# A minibinder on the helical face of PTS sugar transporter subunit IIA

A phenylalanine lies at the middle of this site on PTS sugar transporter subunit IIA. With nearby alanines, a valine and an isoleucine, it forms a nonpolar patch bordered by polar and charged side chains. All structures here are computed, and every reported effect reflects a model's assessment of the interface, not a measurement.

Target sequence: MKISLRNNFENVELTNNNQIEAVKKTAELLAIDLGASYQEIVSGLFAREAVSDTDVGEGVVINHAYSSDVKEPVLFVVSFDHEIGWNYPDVTPVDTIIAIVLPVSFQDHNFVQSVRDNVRLKIETGETFTDVRIDSANNAELDDNLNTFLLHPALA

Starting 65-residue minibinder: MTEEEREELYERAEELIEKVAEKKGISENRAEFAKEVVKSLFEGGTEPAPETVEMFINHMEAIED

Co-folded model of the target and the binder:
């Protein structure tokens, strides 16, 4: 399976560097880019944040939302210009959200958790998202390298 | 929407969040985060968005992780 990288937003600024504002900004960027409902995206992202940890290490969060306005899964990278405290009370520094927007008809409800688990194992064994960025000269290469990082199994 | 209606929606959302958190074993800190999200959705939008809050809580309950 491949999830096309739709956009890579870099140096995103927030008025206030906190988790709620970061998620709102992420949902805003995604909704505008897709021409999709902000309400559907923001409610999905927040719901996942409210249930359990979304961070996978190295300052990266993997989150998702369902949208009635998309026909197939799409991938976004949102990188902030400052670190943001995530997950009270432990306050983990985060500077990147990898966001997956899924059609509301998407059947595999465990897909994103499987991606998160796979990436956590990769990071534990020394792979990093920083290396994915360094190895990618442009968005086309980032699309390919990011799909490998997210979807290729960590352990054979 | 009247102030009384808004307050009633806040109270209902907080009660539902507490029930979902208890059922799913969500920590007190995350339940408080969820309540802050509800406040932010009401305060930060052009209008109070009861539908968005309802979507949020329903999604929280539906997540199996």
């Amino acid at each position: 399976m491949k999830i096309s990288l739709r956009n890579n937003f870099e140096n995103v600024e927030l008025t206030n560097n906190n988790q709620i504002e970061a998620v709102k900004k992420t949902a805003e960027l995604l909704a505008i880019d897709l021409g999709a409902s902000y309400q559907e995206i923001v409610s999905g992202l927040f719901a996942r944040e409210a249930v359990s940890d979304t961070d996978v290490g190295e300052g990266v969060v993997i989150n998702h939302a369902y949208s009635s306005d998309v026909k197939e899964p799409v991938l976004f990278v949102v990188s902030f210009d400052h670190e943001i405290g995530w997950n009270y009370p432990d306050v983990t520094p985060v500077d990147t959200i990898i966001a997956i927007v899924l059609p509301v008809s998407f059947q595999d409800h465990n897909f994103v958790q499987s991606v998160r688990d796979n990436v956590r194992l990769k990071i534990e064994t020394g792979e990093t998202f920083t290396d994915v960025r360094i190895d990618s000269a442009n968005n086309a290469e980032l699309d390919d390298n990011l799909n490998t990082f997210l979807l290729h199994p960590a352990l054979a | 929407m009247t102030e009384e209606e808004r307050e009633e929606l806040y109270e209902r959302a907080e009660e539902l969040i507490e029930k979902v958190a208890e059922k799913k074993g969500i920590s007190e800190n995350r339940a408080e985060f969820a309540k802050e999200v509800v406040k932010s959705l009401f305060e930060g939008g052009t209008e109070p968005a009861p539908e968005t809050v309802e979507m949020f809580i329903n999604h929280m309950e539906a997540i199996e992780d």

The phenylalanine is target F46. From binder helix 2, F33 lies against target Q19, I20, F46, E49 and A50, with binder V37 alongside and R30 and S40 making polar contacts at either end. From helix 3, F56 covers target S43, F46, A47 and A50. Each design is built on and compared with the parent sequence, meaning the best one so far.

## The polar rim around target S52

Applied to the starting sequence, I26L+R30K+H59N is predicted to favor binding. Binder L26 rests on target V51 as isoleucine does. K30 preserves the arginine's salt bridge to target D53 and its hydrogen bonds to N87 and the E49 backbone. Binder N59 turns simple contact with target S43 into a hydrogen bond, a plausible source of the gain, although no substitution is tested alone. This design becomes the parent sequence.

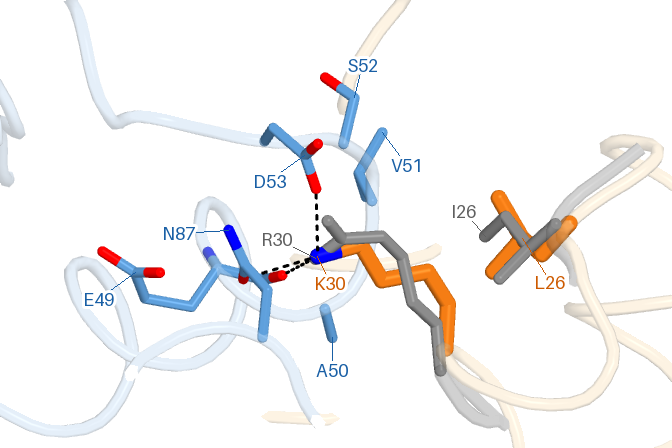
R30K and I26L, with old side chains in gray, new ones in orange and target E49, A50, V51, S52, D53 and N87 in blue. Throughout, dashed lines are the polar contacts of just the one model drawn; the description keeps to bonds found in a majority of the models.

In the model, E36N+P48I+D65E renders the binder no more or less sticky toward the target. Binder position 36 still only grazes target I20, and position 48 loses a marginal contact with target Q39. Terminal D65, which in this parent hydrogen-bonds to target S52, gives way to a glutamate lying against target Q113. These peripheral contacts seem tolerant of change, and the parent sequence stands.

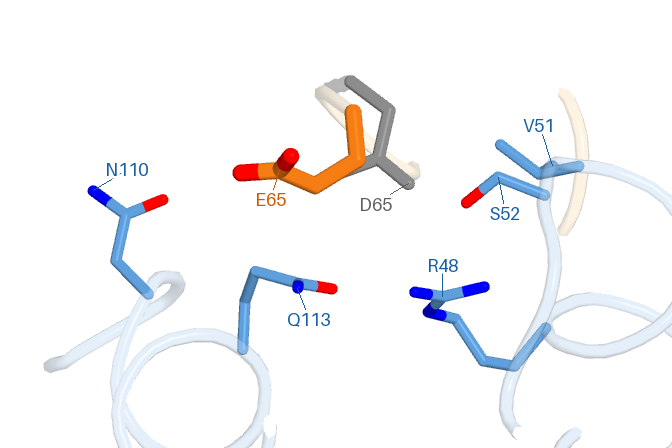
D65E with target R48, V51, S52, N110 and Q113.

## Helix 3 and the strip from target S43 to V51

The L26R+F56E+I63V variant is predicted to bind far less avidly than the parent sequence. Binder R26 still meets target V51, but E56 holds none of the phenylalanine's contacts, and V63 keeps target V51 while losing A47 and R48. The binder shifts, moving its N29 from target P89 to Q19 and N87 and parting its V37 from target I20. A carboxylate is costly to bury on a largely nonpolar surface, which may explain the rearrangement.

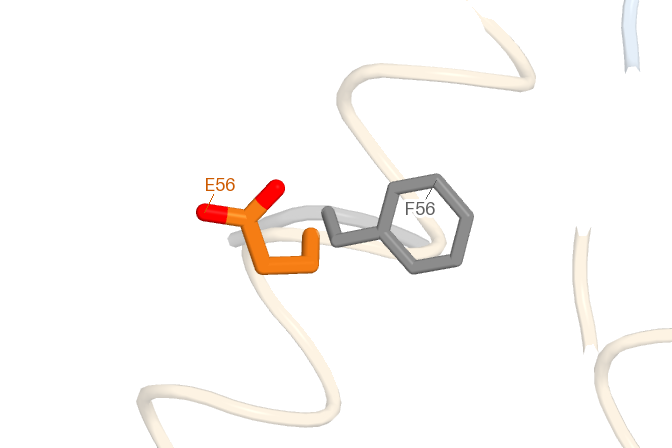
F56E, with the old binder laid onto the new pose and no target residue near enough to draw.

Consider A34V+F56E+I63V. Relative to the parent sequence, predicted affinity is greatly lowered. The model cannot place the binder reliably, so the new contacts are unknown. The substitutions at 56 and 63 recur, casting suspicion on that pair without separating them. Enlarging binder A34, which just brushes target A50, could add crowding.

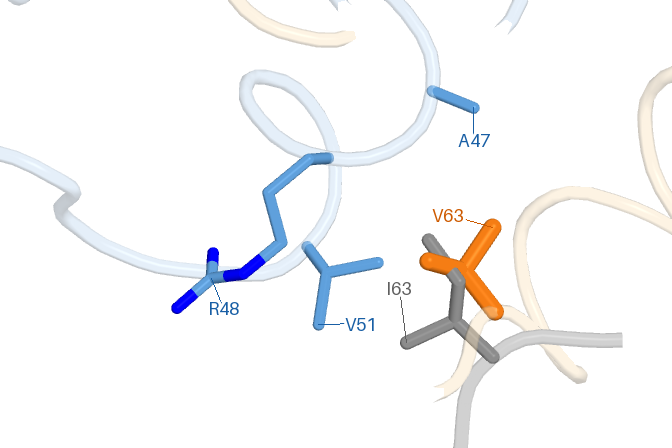
I63V with target A47, R48 and V51.

Applied to the parent sequence, K24L+S40Q+M60L strongly disfavors modelled binding. Binder S40 hydrogen-bonds to target K24 through both backbone and side chain, whereas Q40 loses these bonds and lies against target I20. Binder L60 only skims the target A47 and A50 that methionine covers, and binder L24 gives up a faint contact with target V51. Binder I63 also leaves target R48. Lost hydrogen bonds and looser packing may both contribute.

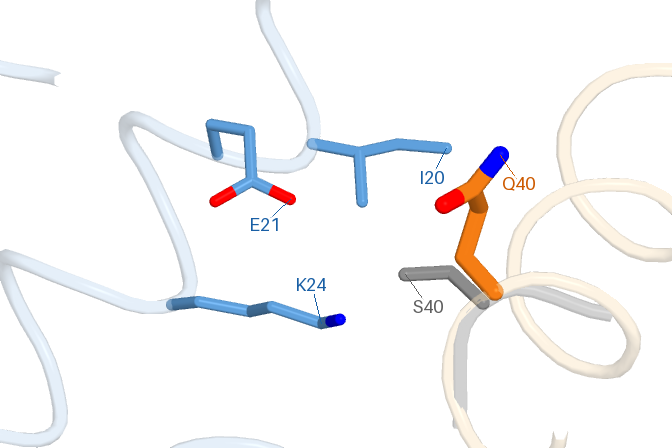
S40Q with target I20, E21 and K24.

## Helix 2 and the surface from target I20 to D53

F33N+S40A+L41F is expected to render the binder much less sticky, and no dependable bound structure emerges. Asparagine lacks the broad nonpolar face that binder F33 presents to target I20 and F46, and alanine lacks the hydroxyl that binder S40 offers target K24. Position 41 gains bulk where leucine hardly reaches the target. Any of these could be costly.

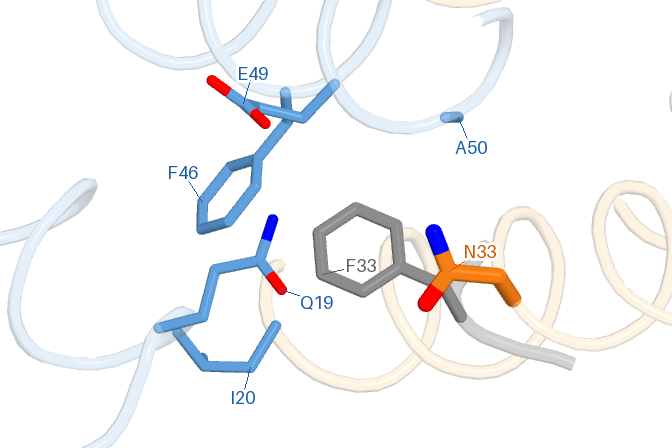
F33N with target Q19, I20, F46, E49 and A50.

The N29L+K30H+E36V variant is predicted to bind less avidly than the parent sequence. Binder L29 keeps the contact with target P89. H30 replaces the salt bridge to target D53 with a hydrogen bond and loses the bonds to N87 and the E49 backbone. Binder V36 gains contact with target I20 as V37 loses it. Histidine, shorter and mostly neutral, probably serves this acidic spot less well than lysine or arginine.

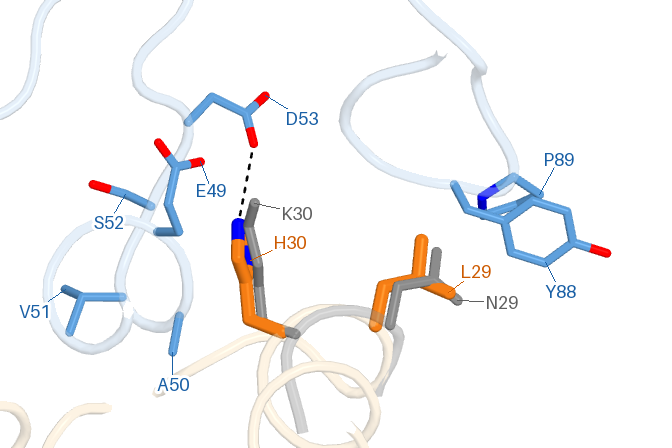
K30H and N29L with target E49 through D53, Y88 and P89.

Consider F33Y+G45L+I63K. Computed affinity is lowered relative to the parent sequence. Binder Y33 gains a hydrogen bond to target Q19 but leaves F46, and binder K30 loses its bond to target N87. L45, like the glycine it replaces, makes no lasting contact. Binder K63 retains the isoleucine's partners and adds a hydrogen bond to target H64. New hydrogen bonds thus need not improve an interface, though the source of the loss is unresolved.

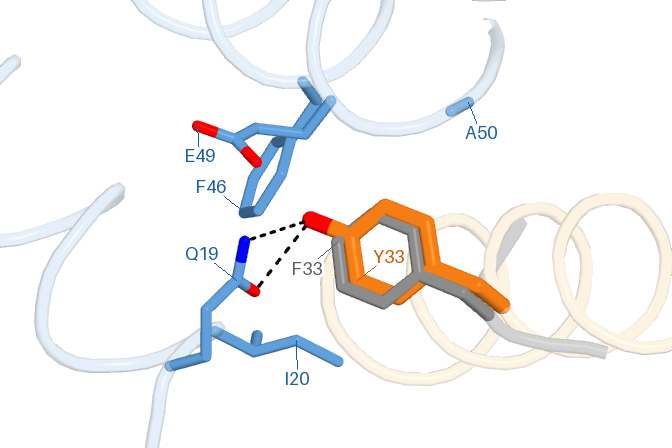
F33Y with target Q19, I20, F46, E49 and A50.

Applied to the parent sequence, K30Y+F33A+L41M is predicted to disfavor binding sharply, leaving the binder's placement uncertain. Tyrosine removes the charge that pairs with target D53, and alanine removes the ring that meets target F46. These are likelier causes than the mild change at binder position 41, but their effects cannot be separated.

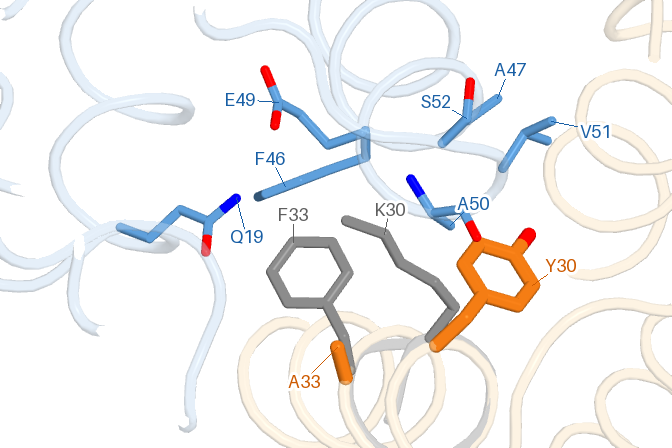
K30Y and F33A laid onto the earlier design's pose, with target Q19, F46, A47 and E49 through S52.

In the model, L26F+A34M+G45W renders the binder much less sticky. All three larger side chains find the target: binder F26 stays on V51, M34 makes fuller contact with A50, and W45 newly reaches Y38. Binder K30 loses its hydrogen bond to target N87. The contacts do not explain so large a drop, though the added bulk might strain the fit.

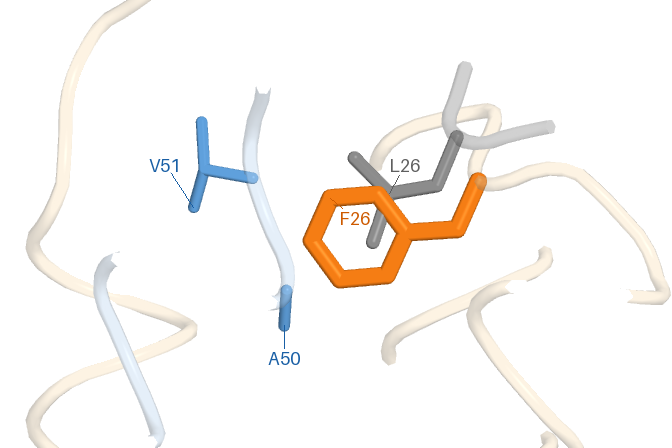
L26F with target A50 and V51.

## Target Q39, S43 and the neighboring patch

The V20I+P48E+F56V variant is expected to bind more avidly than the parent sequence. Binder position 20 remains off the interface. Binder E48 hydrogen-bonds to target Q39, which proline only grazes, while T52 stops leaning on that glutamine. V56 keeps target S43 and F46 but releases A47 and A50; binder M60 still covers both and now reaches target V51. A ring at 56 appears dispensable here, although the gain cannot be assigned to one substitution. This design becomes the parent sequence.

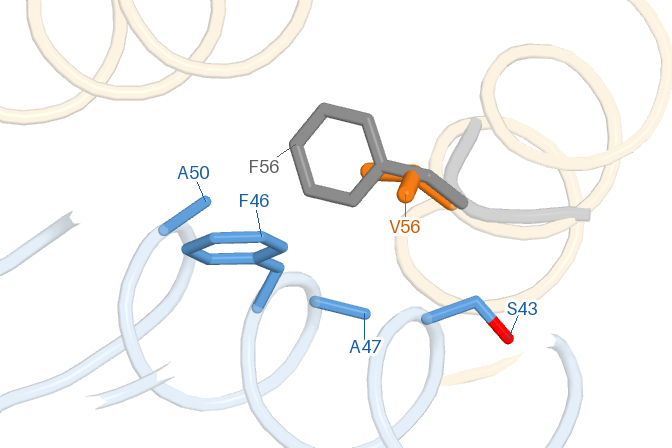
F56V with target S43, F46, A47 and A50.

Consider L26M+F33Y+V56G. Relative to the new parent sequence, predicted affinity is greatly lowered, and the model settles on no trustworthy arrangement. Glycine leaves no side chain to meet target S43 and F46 and tends to destabilize helices. That is a reasonable explanation, but the changes at binder 26 and 33 may share in the loss.

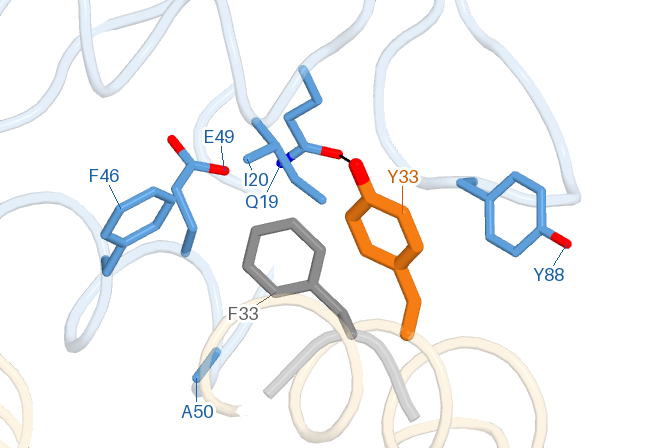
F33Y with target Q19, I20, F46, E49, A50 and Y88.

Applied to the parent sequence, N29W+K30I+V56H strongly disfavors computed binding. The complex is too uncertain for new contacts to be read. Isoleucine cannot reproduce the salt bridge and hydrogen bonds of the lysine side chain, tryptophan adds bulk beside target P89, and histidine brings polarity to the contact with target F46. Each is a possible liability.

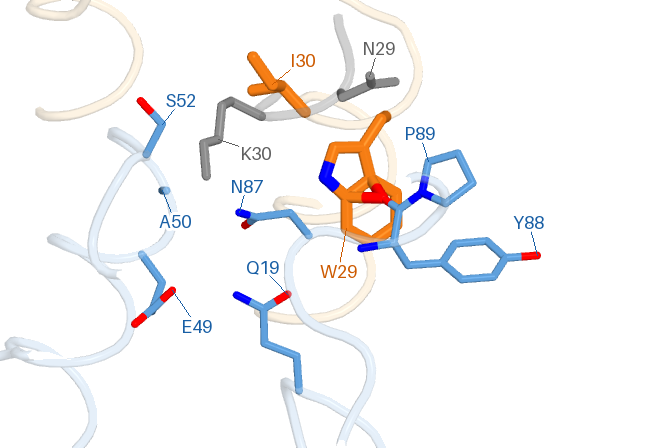
K30I and N29W with target Q19, E49, A50, S52, N87, Y88 and P89.

N29W+E48S+N59L is predicted to render the binder far less sticky, again without a reliable placement. Serine may be too short to reach target Q39, and leucine has no side-chain group to hydrogen-bond with target S43. Helix 3 could therefore lose these polar attachments, although the recurring tryptophan at binder 29 is also suspect.

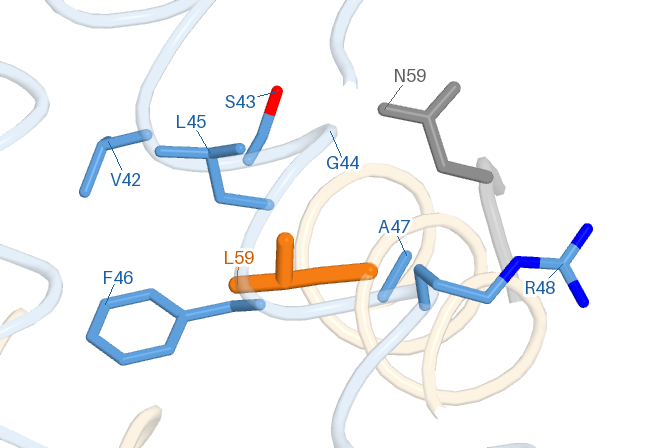
N59L laid onto the earlier design's pose, with target V42 through R48.

## Binder position 33 opposite target F46

The F33Y+V56F+D65N variant is expected to bind about as well as the parent sequence, which is retained. Binder Y33 again trades target F46 for a hydrogen bond to Q19, and K30 again loses target N87. Binder F56 regains target A47 and A50, while N65 forfeits the salt bridge that D65 makes with target R48 in this parent. Tyrosine is tolerable in this setting, perhaps because the restored packing offsets the losses.

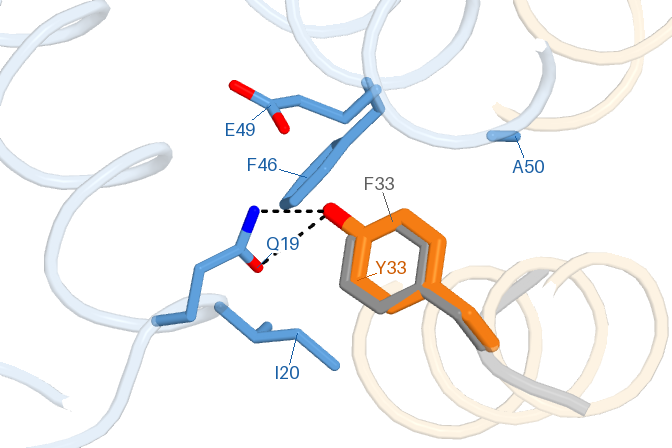
F33Y among target Q19, I20, F46, E49 and A50.

Consider L26F+F33L+I63L. Relative to the parent sequence, modelled affinity is greatly lowered, with no credible bound structure to inspect. In the parent, binder L26 and I63 both meet target V51, while F33 spans the patch around target F46. All three replacements remain hydrophobic, which suggests that shape matters at one or more of these positions.

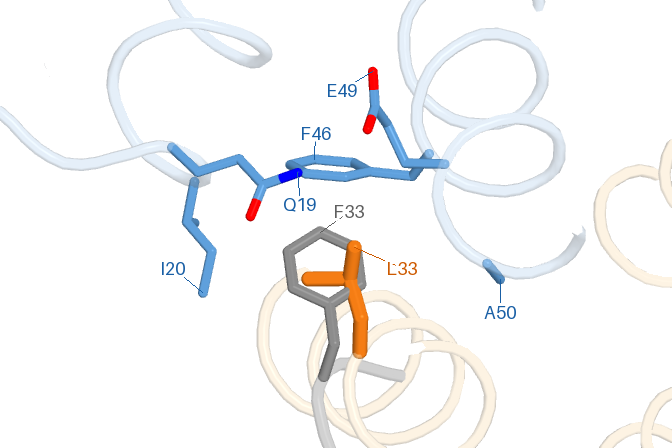
F33L with target Q19, I20, F46, E49 and A50.

## The interface as a whole

The best design overall carries I26L+R30K+H59N and V20I+P48E+F56V, and is predicted to bind better than the starting minibinder.

Final sequence: MTEEEREELYERAEELIEKIAEKKGLSENKAEFAKEVVKSLFEGGTEEAPETVEMVINNMEAIED

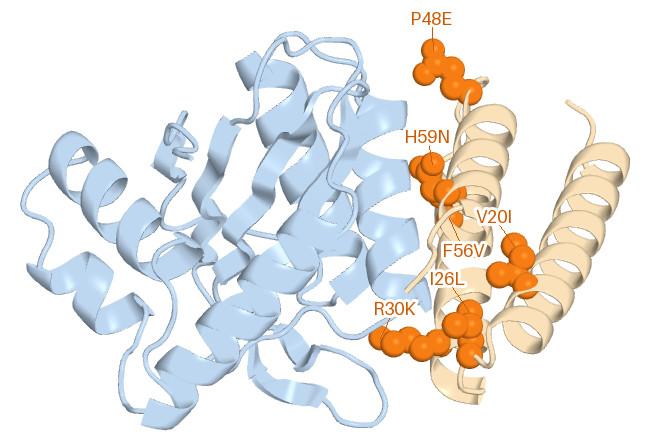
The final complex, with the target in pale blue, the binder in pale orange and side chains that differ from the start as orange spheres.

The predictions favor a closely fitted nonpolar center, though each positional preference is inferred from grouped substitutions. Phenylalanine at binder 33 suits the patch around target I20 and F46, with tyrosine tolerated in one setting. Binder 56 accepts valine or phenylalanine, while binder L26, M60 and I63 together cover target A47, A50 and V51.

Around that center, they favor polar groups of suitable reach: lysine or arginine at binder 30 for target D53, N87 and the E49 backbone, serine at 40 for target K24, glutamate at 48 for target Q39, and asparagine at 59 for target S43. The binder's terminal residue appears more forgiving. The changes to avoid, by these predictions, are removing the ring at 33, removing the positive charge at 30, replacing serine at 40, placing glutamate, histidine or glycine at 56, and adding bulk at 26, 34 and 45 together.